An arginine on a helix of the target, a DUF721 domain-containing protein from Bacteroidales, sits in the middle of the site, where both CDR1 and CDR3 of a nanobody reach it. What follows is a ranked series of variants of that nanobody, each compared with the current lead. All structures and binding outcomes are computational predictions, and none comes from an experiment.

Target sequence: MDRFFSDGGAGDRTGNAGVTGPRQGSVRMARKEAVPMDVLVSQYIKEMKLVNGLNRQRIFEAWDVASGAGGYTVNKYLKNGVLYCSISSSVVRNQLSFQKTRILELMNDFLLKDALFVRDEGKTVFVKDVVLR

Starting nanobody: EVQLVESGGGVVQPGGSLRLSCAASGFTISDAFLYWYRQAAGIERELIASIGRYGATDYVDSVKGRFTISRDNSENTMYLQMNSLRAEDTGLYYCAAAPPGSVLLPPDYWGQGTLVTVSS

A model of the two together, with the target as the first chain:
């Protein structure tokens, strides 16, 4: 907290995602000391991890809403825009495998409208594929 | 009244081609997810192809590379181009439509079916 580039005021959960690049609220002080570079990198990584974690949860919610199969999904993980879902019923997994286009369109529609999902300007496809196991 | 009407079925030799059409009336297909199902004698109706609102498609392995689903929103019509037909493709072909919603629910609208017979 040696800098006052904090997101003061209200609504601080989106501070990094709503603002591009490193924000440098540099203030010239009586001493020439500034926040060390390793501290700035550390703070940036922490903020990115929080945004990524929140977005992952929104993607998991989008799966449950779009597929209607949350009760059959025993595990989910996201890697490089691909959602991997472990489905407990082979009948349900088979039904879902033929509906991937519909599921993907509904998931991306959900995320595009989701106030909690942090997204790049102009991007409309957030989940590229679903892999059913 | 909402209707889906299939046409284009018939008798064809193995290796032949057919094009099925599914004309919709009473609603516009532009926001619907569209499907082809088939039913062979003694077997439950199976989904074989689907197409999303923006043209992306899914196929079962047994028809992939041979069948092509397409949609023409301006004609309110969906198609199934069937190439390299095999005896196991014989059956009653249904088109179906679903609005956005849970994918585990059956489609809301169904056609009456068109018969495809592949005989050697």
């Amino acid at each position: 907290m040696d800098r006052f580039f904090s997101d003061g005021g209200a609504g601080d959960r989106t501070g990094n995602a709503g603002v591009t690049g490193p924000r440098q609220g540099s203030v010239r002080m009586a001493r020439k000391e500034a926040v060390p570079m390793d501290v700035l990198v550390s703070q940036y990584i922490k903020e990115m991890k929080l945004v990524n974690g929140l977005n992952r949860q929104r993607i998991f919610e989008a799966w449950d809403v779009a597929s209607g199969a949350g009760g059959y999904t025993v595990n989910k993980y996201l890697k490089n825009g691909v959602l991997y879902c472990s489905i407990s019923s082979s009948v349900v997994r088979n039904q879902l495998s033929f509906q991937k286009t519909r599921i993907l369109e509904l998931m991306n529609d959900f995320l595009l409208k989701d106030a909690l999902f942090v997204r790049d300007e102009g991007k409309t496809v957030f989940v590229k594929d679903v892999v059913l196991r | 009244e909402v209707q889906l009407v299939e046409s284009g079925g018939g008798v064809v030799q193995p290796g032949g081609s057919l094009r099925l059409s599914c004309a919709a009336s009473g609603f516009t297909i532009s926001d619907a997810f569209l499907y082809w199902y088939r039913q062979a004698a003694g077997i439950e109706r199976e989904l074989i192809a689907s197409i999303g609102r923006y043209g992306a498609t899914d196929y079962v392995d047994s028809v992939k590379g041979r069948f092509t689903i397409s949609r023409d929103n301006s004609e309110n019509t969906m198609y199934l181009q069937m190439n390299s037909l095999r005896a196991e493709d014989t059956g009653l072909y249904y088109c179906a439509a679903a609005p956005p919603g849970s994918v585990l629910l059956p489609p809301d609208y169904w056609g009456q079916g068109t018969l495809v017979t592949v005989s050697s």

Numbering runs sequentially along each chain and follows no antibody scheme. The arginine is target R102, initially surrounded by binder F33, Y35, P99, G101 and V103. On one side, CDR2 meets target T101 and the acidic pair E105 and D109. On the other, binder L104 rests on a nonpolar patch of target A69, V92 and L96. The binder's framework residues L47 and V60 cover target F98.

Round 1 tries R53Y in CDR2. Binder R53 forms salt bridges with target E105 and D109, and its backbone hydrogen-bonds to E105. The variant is expected to be a weaker binder than the start. It has no reliable placement on the target, but a likely cause is that neutral tyrosine cannot pair charges with the two carboxylates.

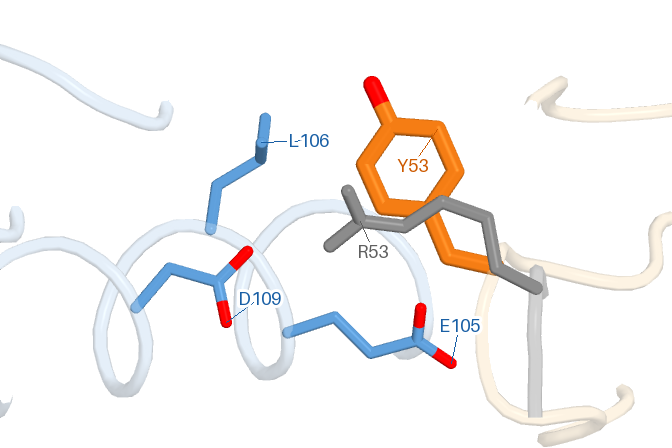
R53Y laid onto the earlier pose, with the old side chain in gray, the new one in orange, and target E105, L106 and D109 in blue. In every panel, a dashed line is a polar contact in that particular model; the description keeps to bonds found in a majority of the models.

Round 2 makes V103H in CDR3, where the valine nestles among target S67, Q99, R102 and I103. By the score this is inferior, and the start remains the current lead. The complex is too uncertain to give new contacts. Histidine may be too large and polar for a space that suits a small aliphatic group.

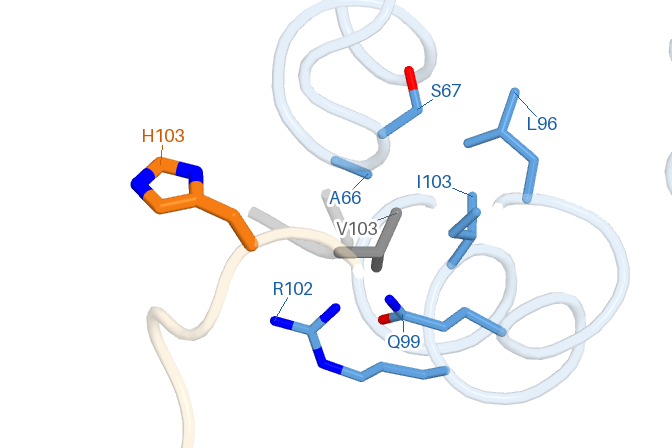
V103H among target S67, Q99, R102 and I103.

Round 3 tests D58Q in CDR2. The aspartate hydrogen-bonds to both the side chain and the backbone of target T101. The variant is superior by the score and becomes the current lead. Binder Q58 bonds instead to the backbone of target S97 and lies against F98. Its extra length probably lets it combine a polar contact with some cover for the aromatic ring.

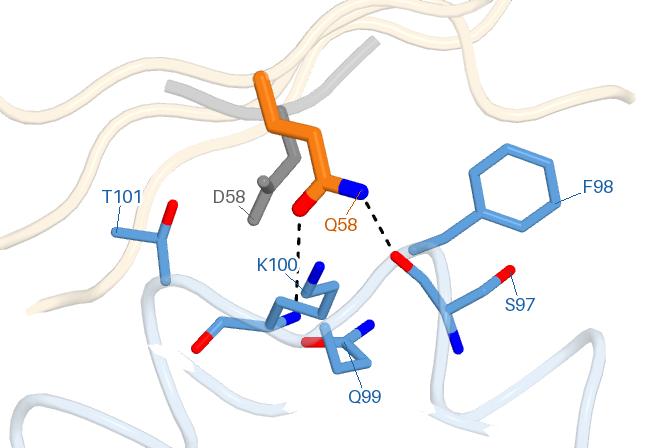
D58Q beside target S97, F98, K100 and T101.

Round 4 adds G52T, at a CDR2 glycine that only grazes target T101 and E105. A stronger binder is expected, so the mutation is carried forward with D58Q. The threonine sits against both target residues and hydrogen-bonds to E105. Nearby, binder Y54 gains a backbone hydrogen bond to target E105 and contact with D109, and binder A56 reaches target T101, while binder F33 loses touch with E105. The small side chain appears to fill a gap and settle the loop against the helix.

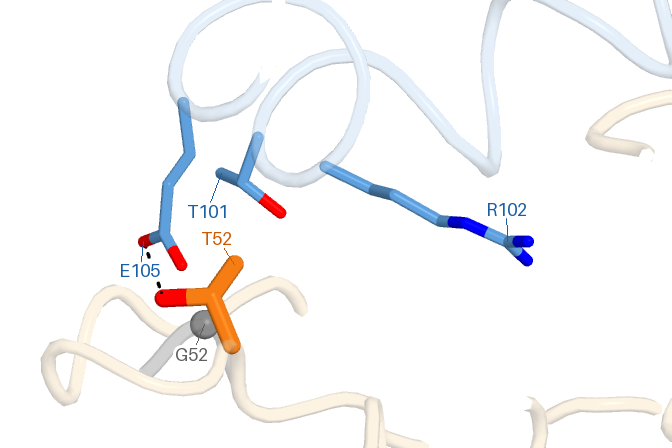
G52T with target T101, R102 and E105.

Round 5 tries R53I. In the current lead, binder R53 lies along target E105, in addition to its backbone hydrogen bond and its salt bridges to E105 and D109. The result is far inferior by the score. No dependable pose emerges. Isoleucine offers nonpolar bulk but no charge, which presumably makes it a poor partner for this acidic stretch.

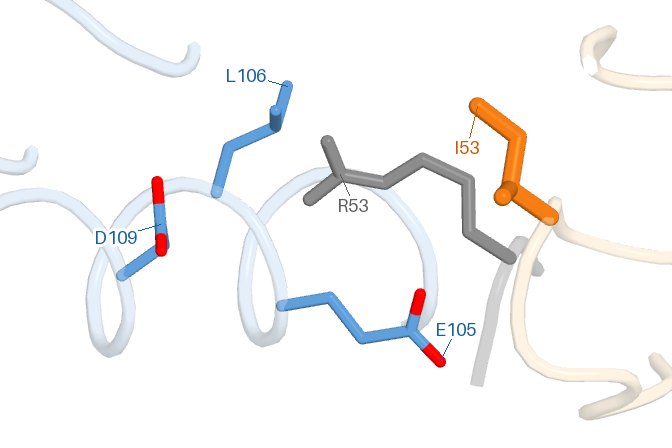
R53I near target E105, L106 and D109.

Round 6 turns to CDR1 with F33H. The phenylalanine ring rests on target R102 and L106. This variant is expected to be a much weaker binder. Its position on the target is unresolved, though the smaller, more polar ring plausibly gives poorer cover to the leucine and the hydrocarbon stem of the arginine.

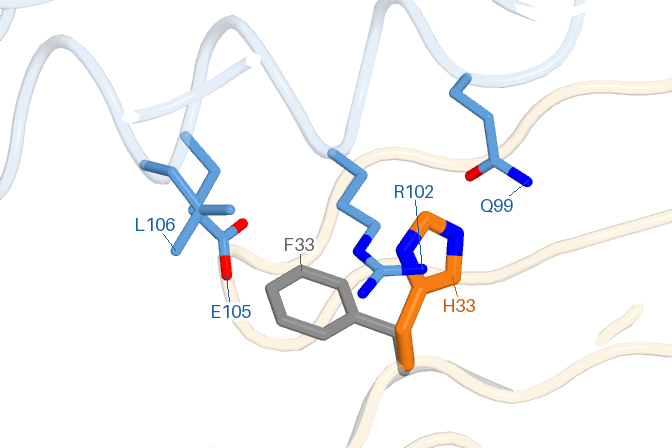
F33H laid onto the earlier pose, with target Q99, R102, E105 and L106.

Round 7 tests F33W, replacing the same ring over target R102 and L106. The score puts it far below the current lead, making it a markedly inferior variant. Again there is no trustworthy pose. Since a smaller and a larger aromatic ring both fare badly, the position seems to depend on the particular size and nonpolar character of phenylalanine.

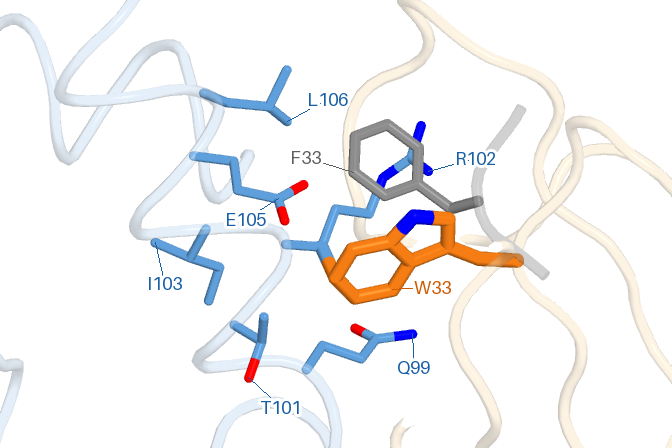
F33W with target Q99, R102, E105 and L106.

Round 8 makes T52H. Binder T52 touches target T101 and E105 and hydrogen-bonds to the latter. The expectation is a much weaker binder, and threonine stays. The variant cannot be placed with confidence. Taken with the glycine comparison, this suggests a gap with room for a short side chain but too little for a ring.

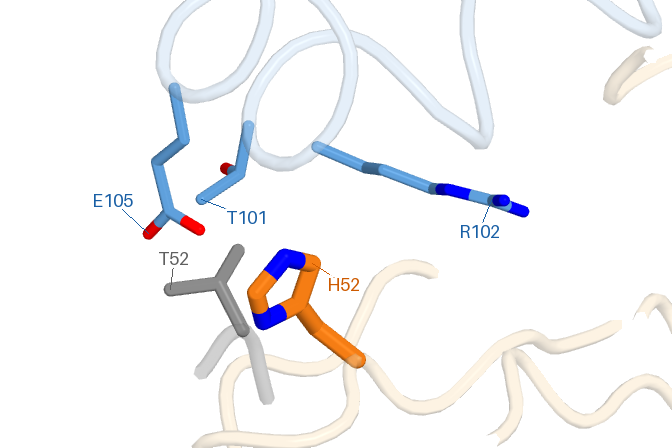
T52H beside target T101, R102 and E105.

Round 9 tries P99G in CDR3, where the proline's backbone hydrogen-bonds to target R102. This variant is superior by the score, and P99G joins G52T and D58Q in the current lead. Glycine keeps the backbone bond, and binder L104 gains contact with target Q95. Removing the proline ring may free the loop to seat itself better, so the benefit could be indirect.

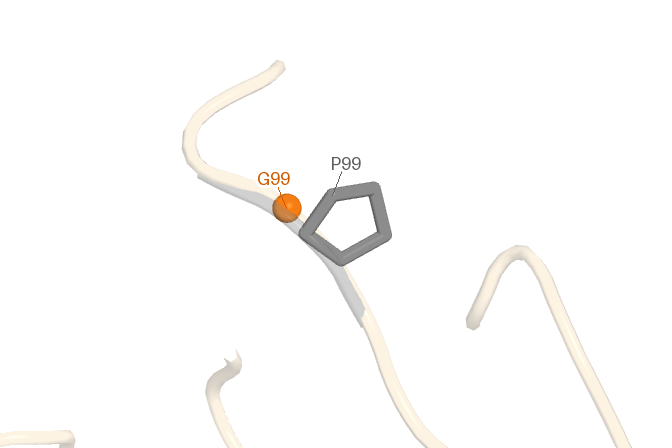
P99G in close-up, with no target residue near enough to be drawn.

Round 10 tests the neighbouring mutation A98W. The binder's alanine makes only marginal contact with target R102. A weaker binder is expected, and the mutation is dropped. The tryptophan does press against R102, so the contacts do not explain the loss. Its bulk might strain the base of CDR3.

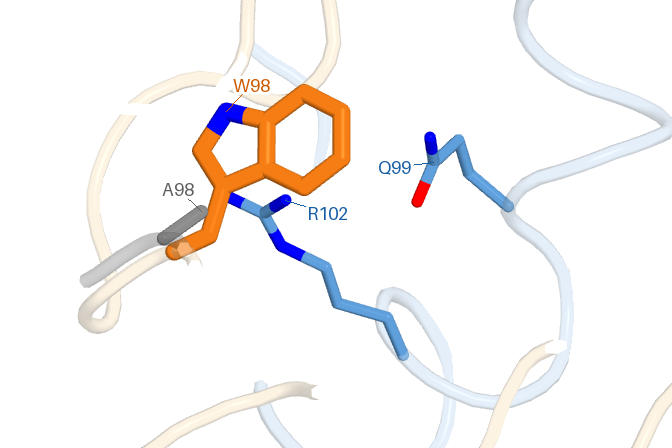
A98W with target Q99 and R102.

Round 11 makes V103W, at the valine that still sits among target S67, Q99, R102 and I103. By the score, the variant is far inferior. Tryptophan keeps Q99 and R102 but gives up S67 and I103. Farther away, binder L104 loses target V92 and Q95, and binder V60 loses target F98. The large ring probably fails to fit the recess and shifts the nanobody, in line with the size limit that histidine suggests.

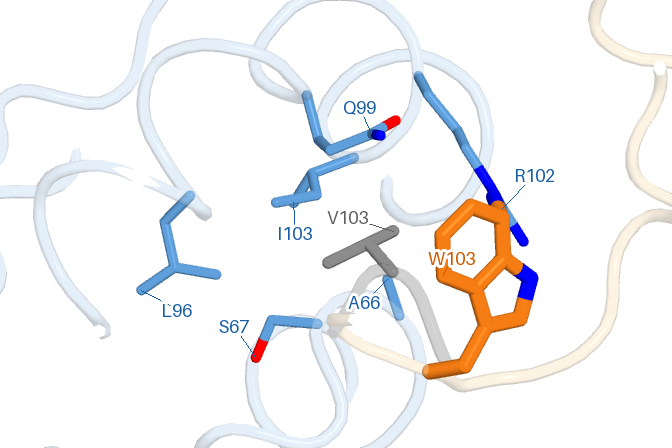
V103W among target S67, L96, Q99, R102 and I103.

Round 12 tries L104F. This CDR3 leucine now spans target A69, Y72, V92, Q95 and L96. The variant is about level by the score, so the current lead is unchanged. Phenylalanine holds the same patch except for Y72, and binder V103 slips away from target S67. The surface seems to accept either hydrophobic side chain, with no reward for the extra size.

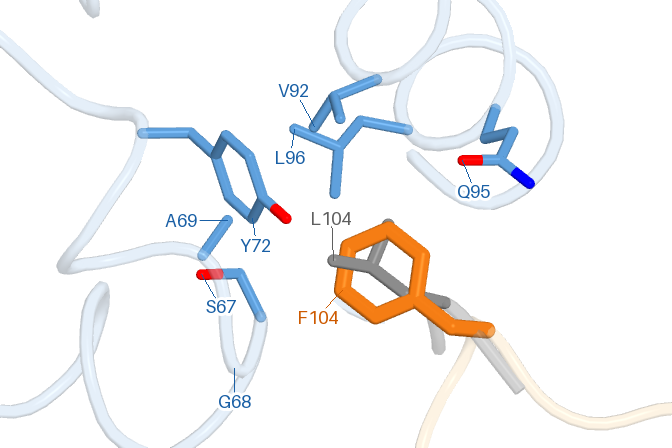
L104F with target A69, Y72, V92, Q95 and L96.

Round 13 tests S102K in CDR3. Binder S102 only brushes target S67, G68 and R102. Predicted binding is essentially unchanged, and serine stays. The lysine just skims target R102, while binder L104 loses contact with target Q95. The added charge apparently finds no partner at this edge of the interface.

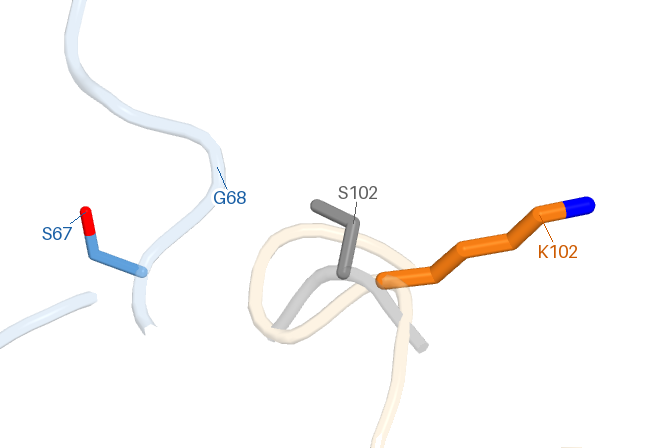
S102K near target S67 and G68.

Round 14 makes S102T, at the same serine on the fringe of target S67, G68 and R102. The score again shows no clear difference, and the mutation is not kept. Threonine has only a glancing contact with target R102. As with lysine, the side chain probably engages too little of the target to matter.

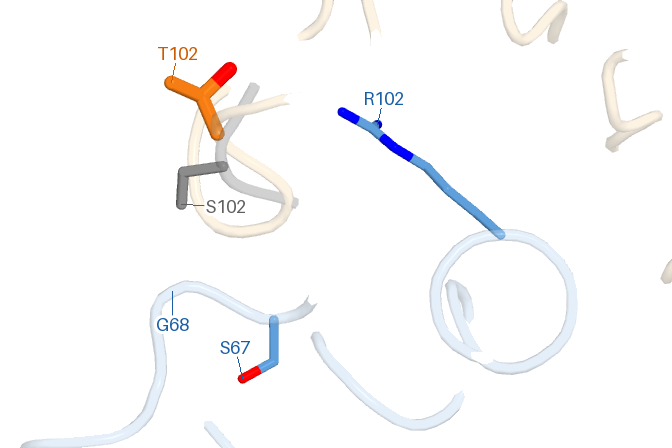
S102T near target S67, G68 and R102.

Round 15 tries R53A, shortening the binder side chain that lies along target E105 and pairs with E105 and D109. The variant is expected to be a far weaker binder. No credible pose is available to inspect. Aromatic, branched and small replacements all lose ground here, and their shared lack of positive charge is the simplest explanation.

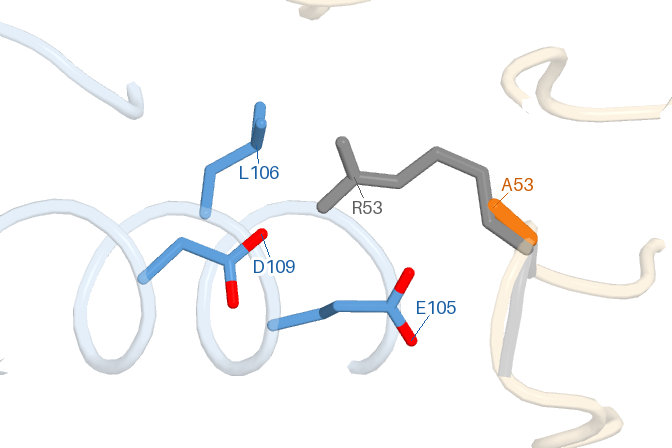
R53A laid onto the earlier pose, with target E105, L106 and D109.

The best design of the series is G52T+D58Q+P99G, the current lead since round 9. It is far superior to the start by the score, and its interface is predicted with moderate confidence.

Final nanobody: EVQLVESGGGVVQPGGSLRLSCAASGFTISDAFLYWYRQAAGIERELIASITRYGATQYVDSVKGRFTISRDNSENTMYLQMNSLRAEDTGLYYCAAAGPGSVLLPPDYWGQGTLVTVSS

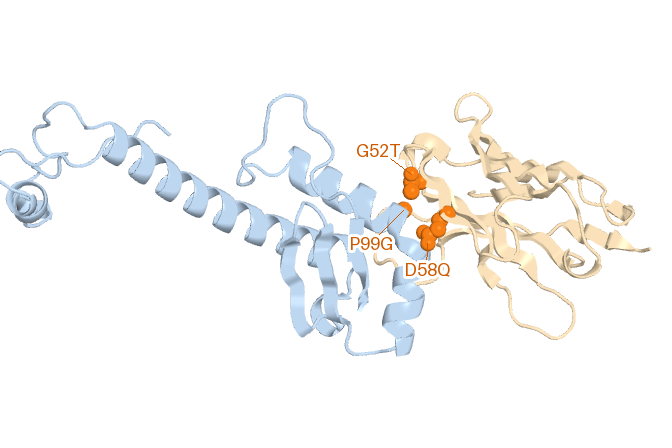
The whole final complex, with the target in pale blue, the binder in pale orange and the side chains that differ from the start as orange spheres.

The predictions favor a binder that surrounds target R102 and meets the acidic pair beside it with a positive charge. Around R102, that means phenylalanine at binder position 33, a compact valine at 103, and hydrogen bonds from binder Y35 (never varied here) and the backbone at 99 and 101, with glycine preferred to proline at 99. For target E105 and D109, it means arginine at binder position 53, supported by a short, hydrogen-bonding threonine at 52 and by Y54. Glutamine is preferred to aspartate at binder position 58, where in the final model it touches target F98 and bonds to the backbone of S97 and K100. Leucine or phenylalanine at binder position 104 covers the patch around target V92 and L96, while binder position 102 tolerates both substitutions tried.

The predictions disfavor removing the charge at binder position 53, exchanging the ring at 33 for histidine or tryptophan, and placing bulky rings at 52, 98 or 103. On this surface, they reward close fit and matched polar groups more than added bulk.